User: The target is an ester cyclase from Pseudomonadota: MPTLQDVYLACLDCLNRQAFDELGTFVDDTVEHNGRPFGLSGYRDMLVNDFADIPDLRFEADILVSDANRIAARLSFDCTPKAAFMGLPVNGRKVQFCEHVFYEFGHNKIRRVWSVIDKAAIEHPLG
The starting binder is a nanobody, numbered sequentially: QVQLVESGGGLVQPGRSLRLSCAASGYSFLILKMAWYRQAPGKQRELVASITILGRTKYADSVKGRFTISRDNGKNTVYLQMNSLKPEDTAVYYCNVNSRDYWGQGTQVTVSS

This is the structural model for those sequences.
């Protein structure tokens, strides 16, 4: 049987392929993101918008830690937001940053996500 | 304890190709990144290429366009296809996992007429 980390890596691969119609394989219908009840459709819309804003967006995992039903991940990004990103005037410059995220899973699907992006890593090079 | 076994080295003429492989075993953790380094006599070990479990690659400038890194995630094996070999590529080649300071014996690549 695949491990929880294997399931999560398959989810990241799905995102990197922009296979958003397959997202329901990995994300529960009632998913919450940072305390908000996005649901699968809201979660999908967020990701679609992220890739629209950052066409070269690619998820890479630097650290994964897991227990029976949770994953903690350090994700790294090296990408080019077209315009403003997190309120910062990136405007087509290539930036490097990380995201620290906890996931809670139920029945091998993501149910809750707590995410923090390292905004300072984007802000410092901008000046 | 992780064991790294490199293979595929040898003596070849300039312009020829070699394919290196490395199998990682004895680990209890997920291998998120695999890499090839090389060390020529009297020089520091340097990164040649790396590949993440999700397929992102990086190459040293000196090998871009000539070398291709790949991995088989199901076997935790990393490969380095080395084309258009030059005498400057002569070194012991080492594989590496998750950027740890842990090294096997390596495999010697010698490019000379």
């Amino acid at each position: 049987m695949p491990t929880l980390q294997d399931v999560y890596l398959a989810c990241l691969d799905c995102l990197n392929r922009q296979a958003f119609d397959e997202l329901g394989t990995f994300v529960d219908d009632t998913v919450e993101h940072n305390g908000r009840p996005f649901g699968l459709s809201g979660y999908r819309d967020m990701l679609v918008n992220d890739f629209a804003d950052i066409p070269d967006l690619r998820f890479e995992a630097d650290i994964l830690v897991s227990d029976a039903n949770r994953i903690a991940a350090r994700l790294s990004f090296d990408c080019t937001p077209k315009a403003a990103f997190m309120g910062l005037p990136v405007n087509g410059r290539k930036v490097q940053f990380c995201e620290h995220v906890f996931y809670e899973f139920g029945h091998n699907k993501i149910r809750r996500v707590w995410s923090v992006i390292d905004k300072a890593a984007i802000e410092h090079p901008l000046g | 304890q992780v064991q790294l076994v490199e293979s595929g080295g040898g003596l070849v003429q300039p312009g020829r190709s070699l394919r290196l492989s490395c199998a990682a075993s004895g680990y209890s953790f997920l291998i998120l990144k695999m890499a090839w380094y090389r060390q020529a006599p009297g020089k520091q070990r340097e990164l040649v290429a790396s590949i993440t479990i999700l397929g992102r690659t990086k190459y040293a400038d000196s090998v871009k366009g000539r070398f291709t890194i790949s991995r088989d995630n199901g076997k935790n094996t990393v490969y380095l296809q080395m084309n258009s070999l030059k005498p400057e590529d002569t070194a012991v080649y080492y594989c590496n996992v998750n950027s740890r300071d842990y090294w096997g014996q390596g495999t010697q690549v010698t490019v000379s007429s």
Where do they meet?

Model: The binder's CDR1 and CDR2 cover a target helix carrying Gln5, Leu9 and Leu12, and neighbouring strands carrying Glu60 to Leu64 and Asp78. Structures and outcomes here are all computed, with each effect drawn from comparing predicted interfaces rather than from measurement. Every round challenges the best design so far, the incumbent.

User: Binder Leu54 rests on target Leu12 and Glu60, and its backbone hydrogen-bonds to Arg58. Does L54I hurt binding?

Model: Yes, predicted binding suffers, and no reliable pose emerges. Isoleucine branches nearer the backbone, which may fit poorly here.

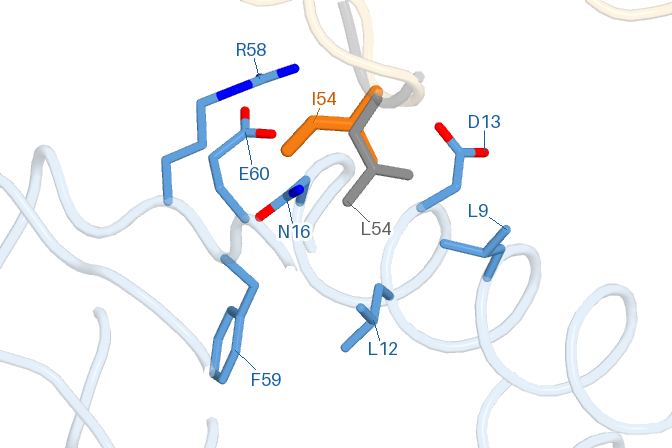
L54I overlaid on the earlier pose near target Leu12 and Glu60, with the old side chain gray, the new orange and the target blue. Dashes in these pictures mark polar contacts in a single prediction; a bond that most other predictions lack is treated as absent in the text.

User: Binder Arg56 lies against target Glu60 and forms a salt bridge with Asp78. Could R56Q cost some grip?

Model: Yes, the modelled grip loosens and the placement becomes uncertain. Neutral, shorter glutamine presumably cannot replace that bridge.

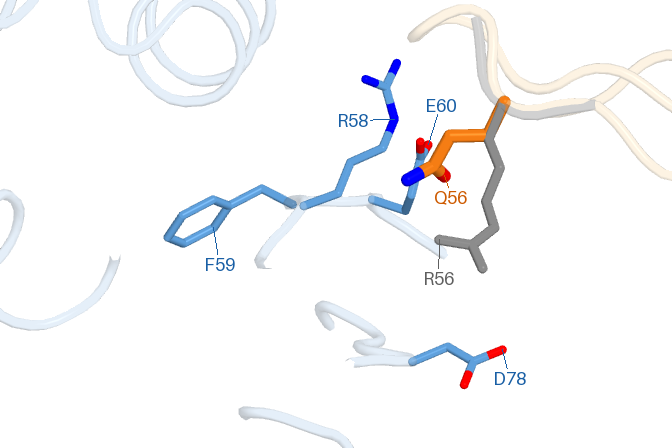
R56Q overlaid on the earlier pose near target Glu60 and Asp78.

User: Is complex formation favoured by changing both those residues, with L54E and R56Y?

Model: It is predicted to be disfavoured, with no dependable pose. Adding an acid and removing a base beside target Glu60 could each contribute.

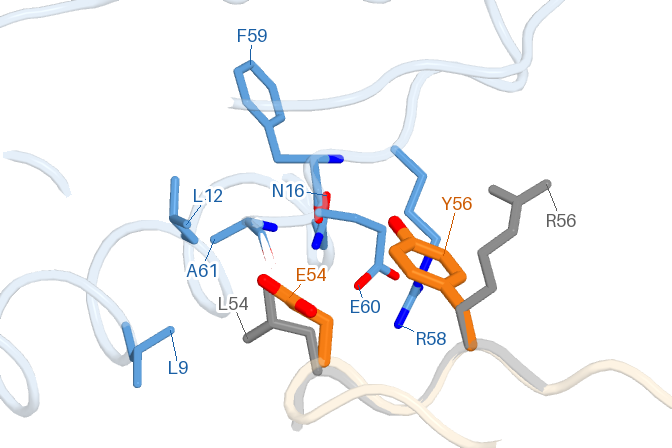
L54E and R56Y overlaid on the earlier pose near target Leu12 and Glu60.

User: Binder Thr52 hydrogen-bonds to target Glu60, while Gly55 grazes Arg58. Do T52Y and G55K together hurt binding?

Model: No, they are predicted to help, and both enter the incumbent. Tyr52 packs against Glu60, which gains backbone hydrogen bonds from binder residues 54 to 56. Arg56 also bonds to the backbone of target Ser76. The loop seems better seated, though neither mutation can take sole credit.

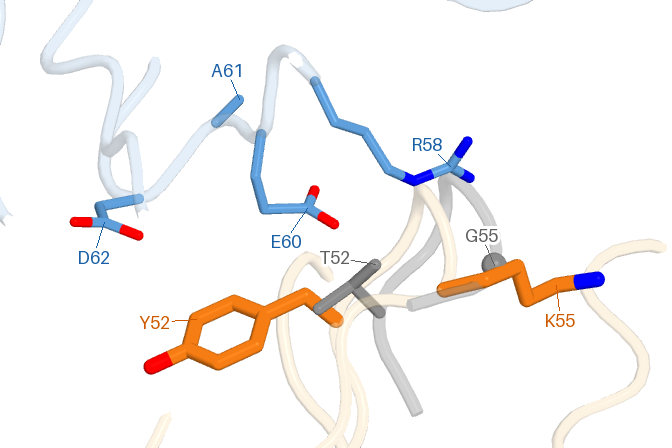
T52Y and G55K beside target Arg58, Glu60 and Asp62.

User: Could Y52L, removing that ring from target Glu60, cost some grip?

Model: Yes, the predicted grip loosens. Leucine still touches Glu60, so tyrosine's broad ring or hydroxyl probably offers something more.

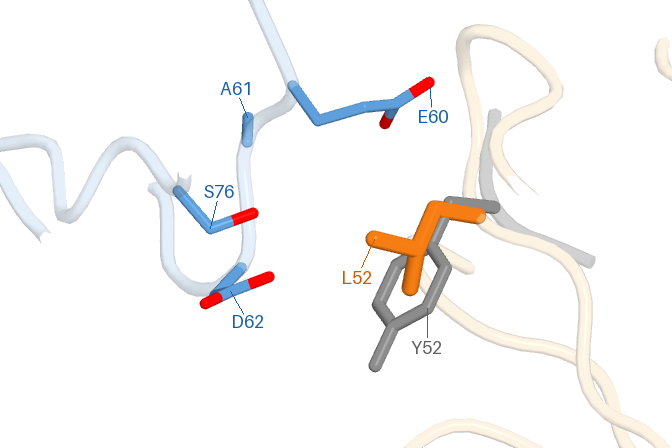
Y52L beside target Glu60, Asp62 and Ser76.

User: Binder Ile31 has no steady target contact. Is complex formation favoured by I31Y?

Model: It is strongly disfavoured in the prediction, and the pose is unresolved. The contacts don't explain why.

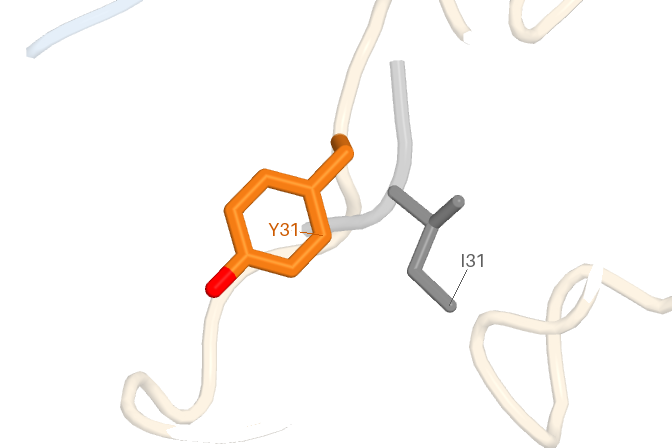
I31Y, with no target residue close enough to draw.

User: Binder Leu32 sits against target Ile63 and Leu64, and Tyr52 against Glu60. Does pairing L32S with Y52Q hurt binding?

Model: Yes, predicted binding falls sharply, without a trustworthy pose. Losing either the hydrophobic side chain or the ring could be responsible.

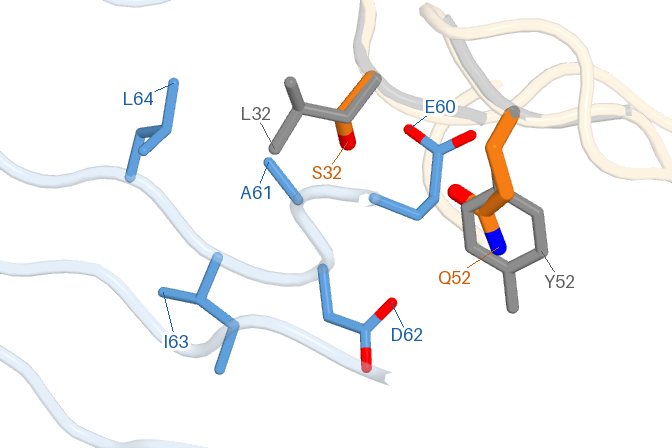
L32S and Y52Q overlaid on the earlier pose near target Glu60, Ile63 and Leu64.

User: Binder Leu30 touches target Gln5 and Leu9, while Leu54 touches Leu12 and Glu60. Could L30F with L54E cost some grip?

Model: Yes, the modelled grip loosens greatly and no clear pose remains. Glutamate may be repelled by Glu60, but phenylalanine's share cannot be separated.

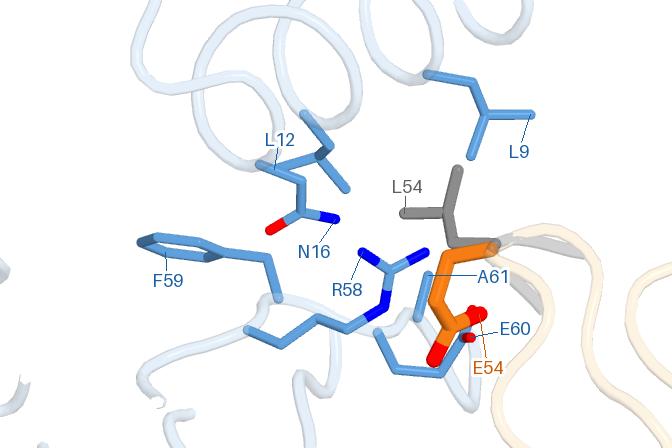
L54E overlaid on the earlier pose near target Leu12 and Glu60.

User: Is complex formation favoured by L30H, at that same contact with target Gln5 and Leu9?

Model: Yes, the prediction favours it, and His30 joins the incumbent. It keeps both contacts and hydrogen-bonds to target Gln5 and Asp6, while binder Leu32 now reaches Leu9. A polar ring appears to suit this partly polar stretch of helix.

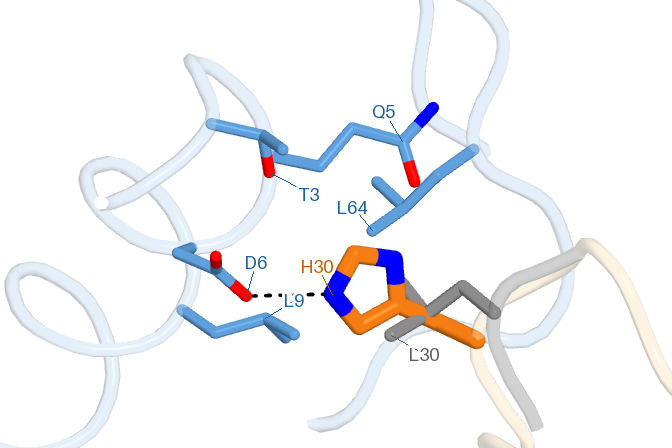
L30H beside target Gln5, Asp6 and Leu9.

User: Binder Ile53 leans on target Leu9. Does I53L hurt binding?

Model: Yes, severely in the model, which cannot place the binder with confidence. These residues are isomers, so shape probably matters.

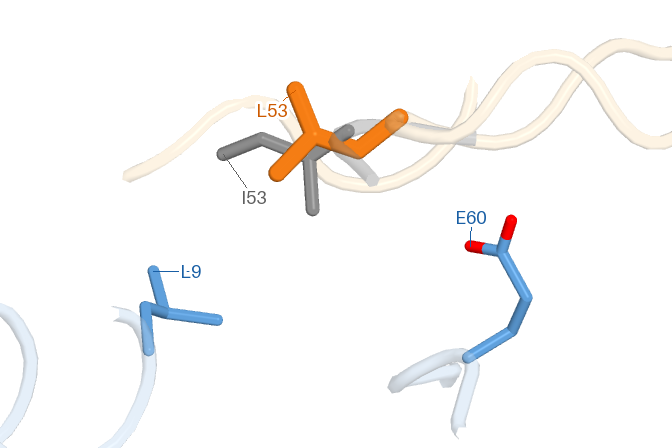
I53L beside target Leu9 and Glu60.

User: Binder Arg56 now packs and hydrogen-bonds with both target Glu60 and Ser76. Could R56K cost some grip?

Model: Yes, much of the predicted grip goes. Lysine holds Glu60 but loses Ser76, and binder residues 32, 52 and 54 shed contacts. Charge alone seems insufficient without arginine's reach and hydrogen-bonding tip.

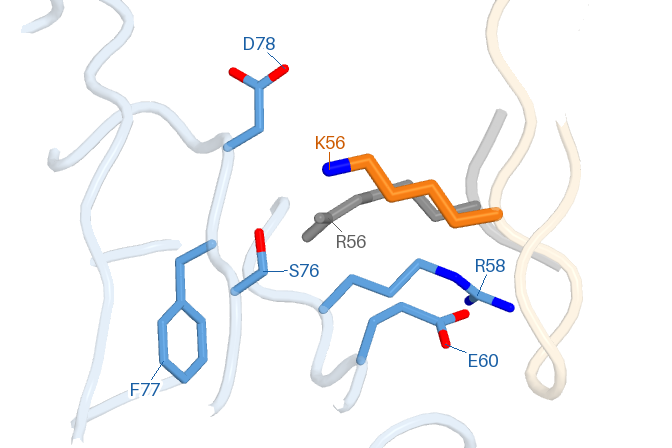
R56K beside target Glu60, Ser76 and Asp78.

User: Binder Leu54 currently contacts target Leu12, Asp13 and Glu60. Is complex formation favoured by L54E alone?

Model: It is heavily disfavoured computationally, with no settled pose. An acid likely fares badly between two target acids and a leucine.

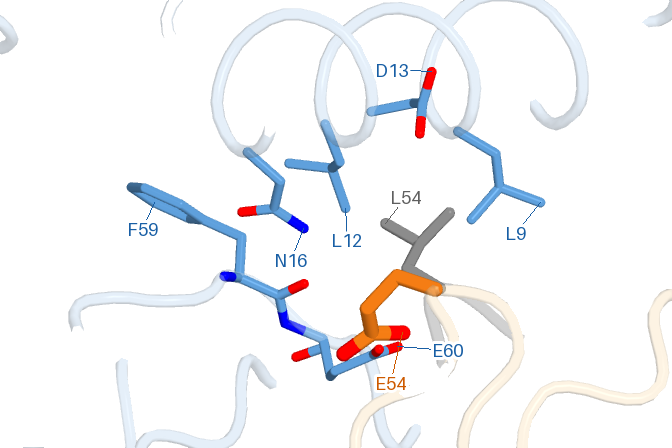
L54E overlaid on the earlier pose near target Leu12, Asp13 and Glu60.

User: Next door, binder Lys55 bonds to target Glu60 through its backbone. Does K55R with L54I hurt binding?

Model: Yes, predicted binding drops steeply and the pose is uncertain. L54I was already harmful alone, so this says little about Arg55.

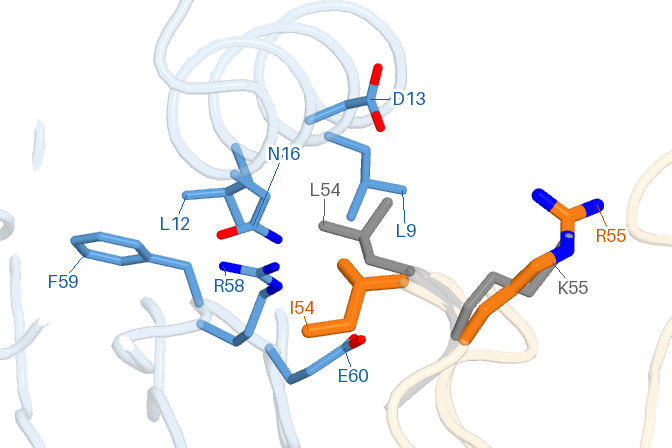
L54I and K55R overlaid on the earlier pose near target Leu12 and Glu60.

User: Binder Asp101, in CDR3, makes no lasting target contact. Could D101I cost some grip?

Model: Yes, the computed grip loosens. Ile101 makes none either. Binder His30 gains packing with target Asp6, but Leu32 loses Leu9 and Leu54 loses Asp13, suggesting an indirect effect.

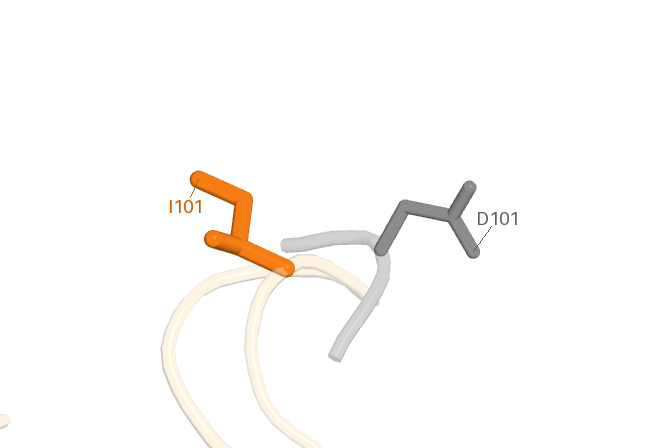
D101I, with no target residue near enough to draw.

User: Is complex formation favoured by L54A, trimming the side chain that meets target Leu12, Asp13 and Glu60?

Model: It is predicted to be strongly disfavoured. Alanine retains only Glu60. Binder Tyr52 also loses hydrogen bonds to target Asp62 and Ser76, and Ile53 loses Leu9. Bulk here seems to brace the loop.

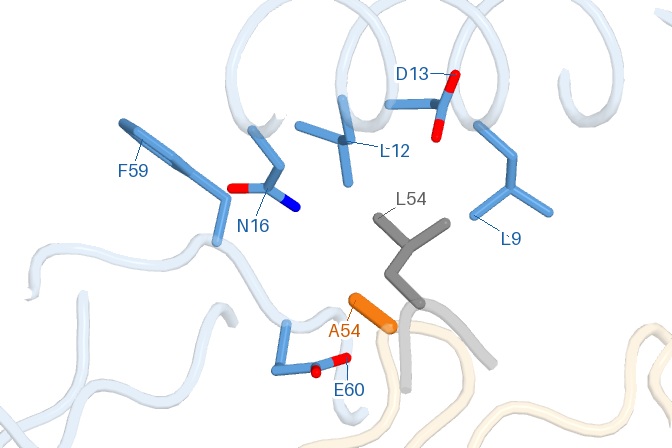
L54A beside target Leu12, Asp13 and Glu60.

User: Binder Leu32 spans target Leu9 and Ala61 to Leu64, and Ile53 shares Leu9. Does L32I with I53L hurt binding?

Model: Yes, the predicted loss is large, and no convincing pose appears. I53L alone could account for that, leaving L32I's effect unknown.

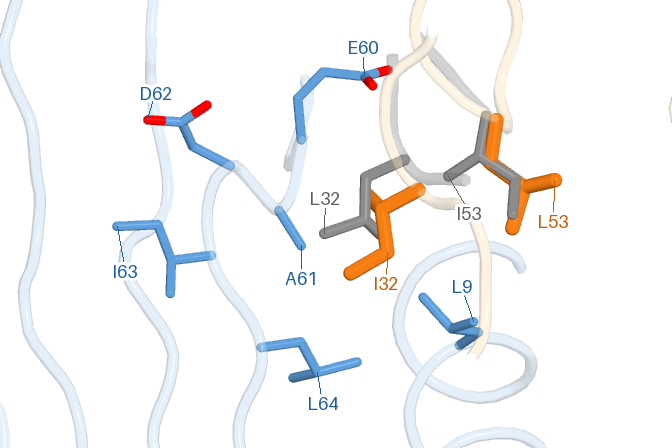
L32I and I53L beside target Leu9, Ile63 and Leu64.

User: Binder Tyr52 packs against target Glu60 and Asp62 and hydrogen-bonds to Asp62 and Ser76. Could Y52S cost some grip?

Model: Yes, the modelled grip weakens greatly. Serine bonds only to Glu60, binder Leu32 and Leu54 lose contacts, and Arg56 approaches the like-charged target Arg58. A hydroxyl apparently needs the ring's reach.

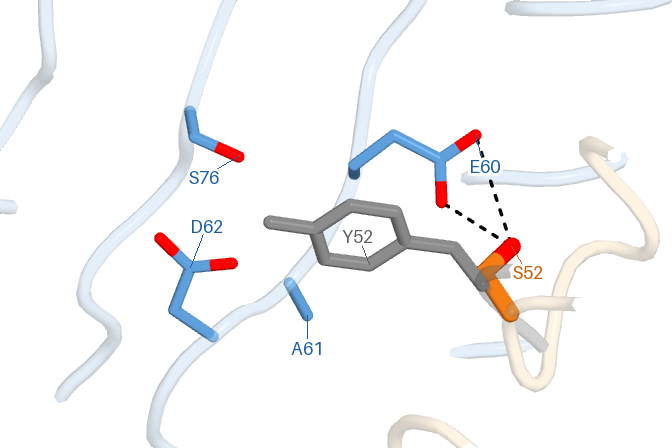
Y52S beside target Glu60, Asp62 and Ser76.

User: Is complex formation favoured by Y52P, replacing the same tyrosine?

Model: The model disfavours it strongly and finds no secure pose. Proline lacks the aromatic ring and hydroxyl, and may distort the backbone.

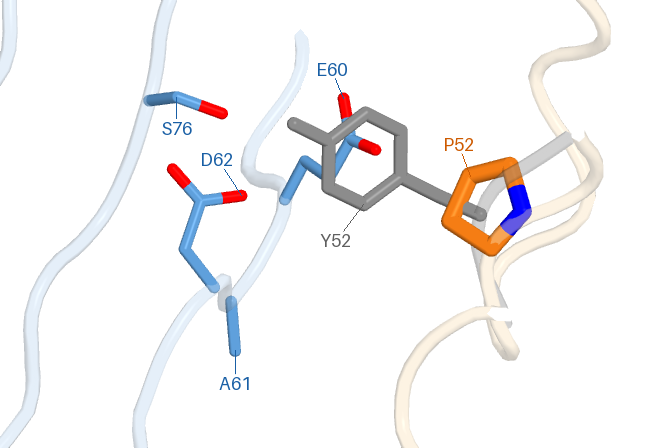
Y52P beside target Glu60, Asp62 and Ser76.

User: Does L54F hurt binding, where binder Leu54 meets target Leu12, Asp13 and Glu60?

Model: No, it is predicted to help, and it becomes the incumbent. Phenylalanine keeps those contacts and the backbone bond to Glu60, and adds target Leu9, which binder Ile53 gives up. Tyr52 gains packing against target Ser76. The larger ring probably fills the space between helix and strand more fully.

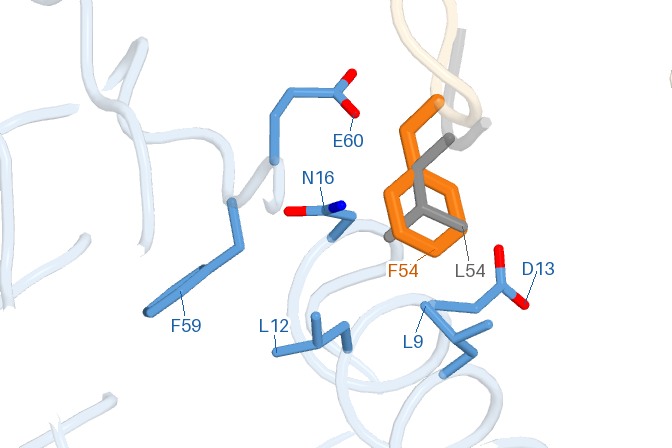
L54F beside target Leu9, Leu12, Asp13 and Glu60.

User: Which design comes out best?

Model: The one carrying L30H, T52Y, L54F and G55K, predicted to bind far better than the start, with a confidently modelled interface: QVQLVESGGGLVQPGRSLRLSCAASGYSFHILKMAWYRQAPGKQRELVASIYIFKRTKYADSVKGRFTISRDNGKNTVYLQMNSLKPEDTAVYYCNVNSRDYWGQGTQVTVSS

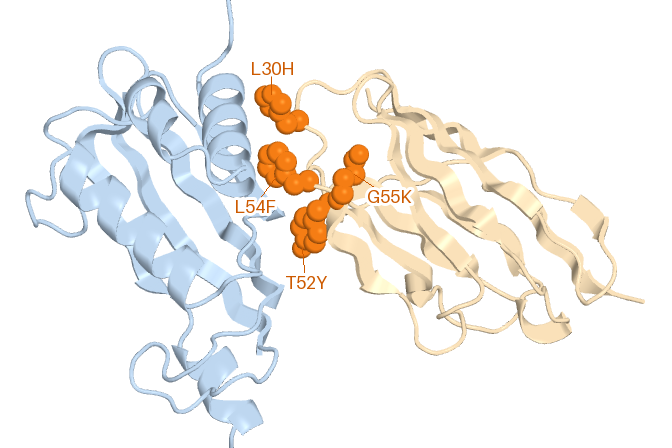
The final complex, with the target pale blue, the binder pale orange and the changed side chains as orange spheres.

User: What does this target want from a binder?

Model: The predictions favour a large hydrophobic ring at binder position 54, against target Leu9 and Leu12, and a backbone at 54 to 56 that hydrogen-bonds to Glu60. They favour tyrosine at 52, reaching Asp62 and Ser76, and arginine at 56, bonding to Ser76 and lying along Phe77 and Asp78. In CDR1, histidine at 30 suits target Gln5 and Asp6, while leucine at 32 covers Leu9 and Ala61 to Leu64, though that leucine is never changed alone.

They argue against small, acidic or beta-branched side chains at 54, smaller ones at 52, and lysine or glutamine at 56. They also favour keeping binder Ile31, Ile53 and Asp101, although none steadily touches the target in the final model.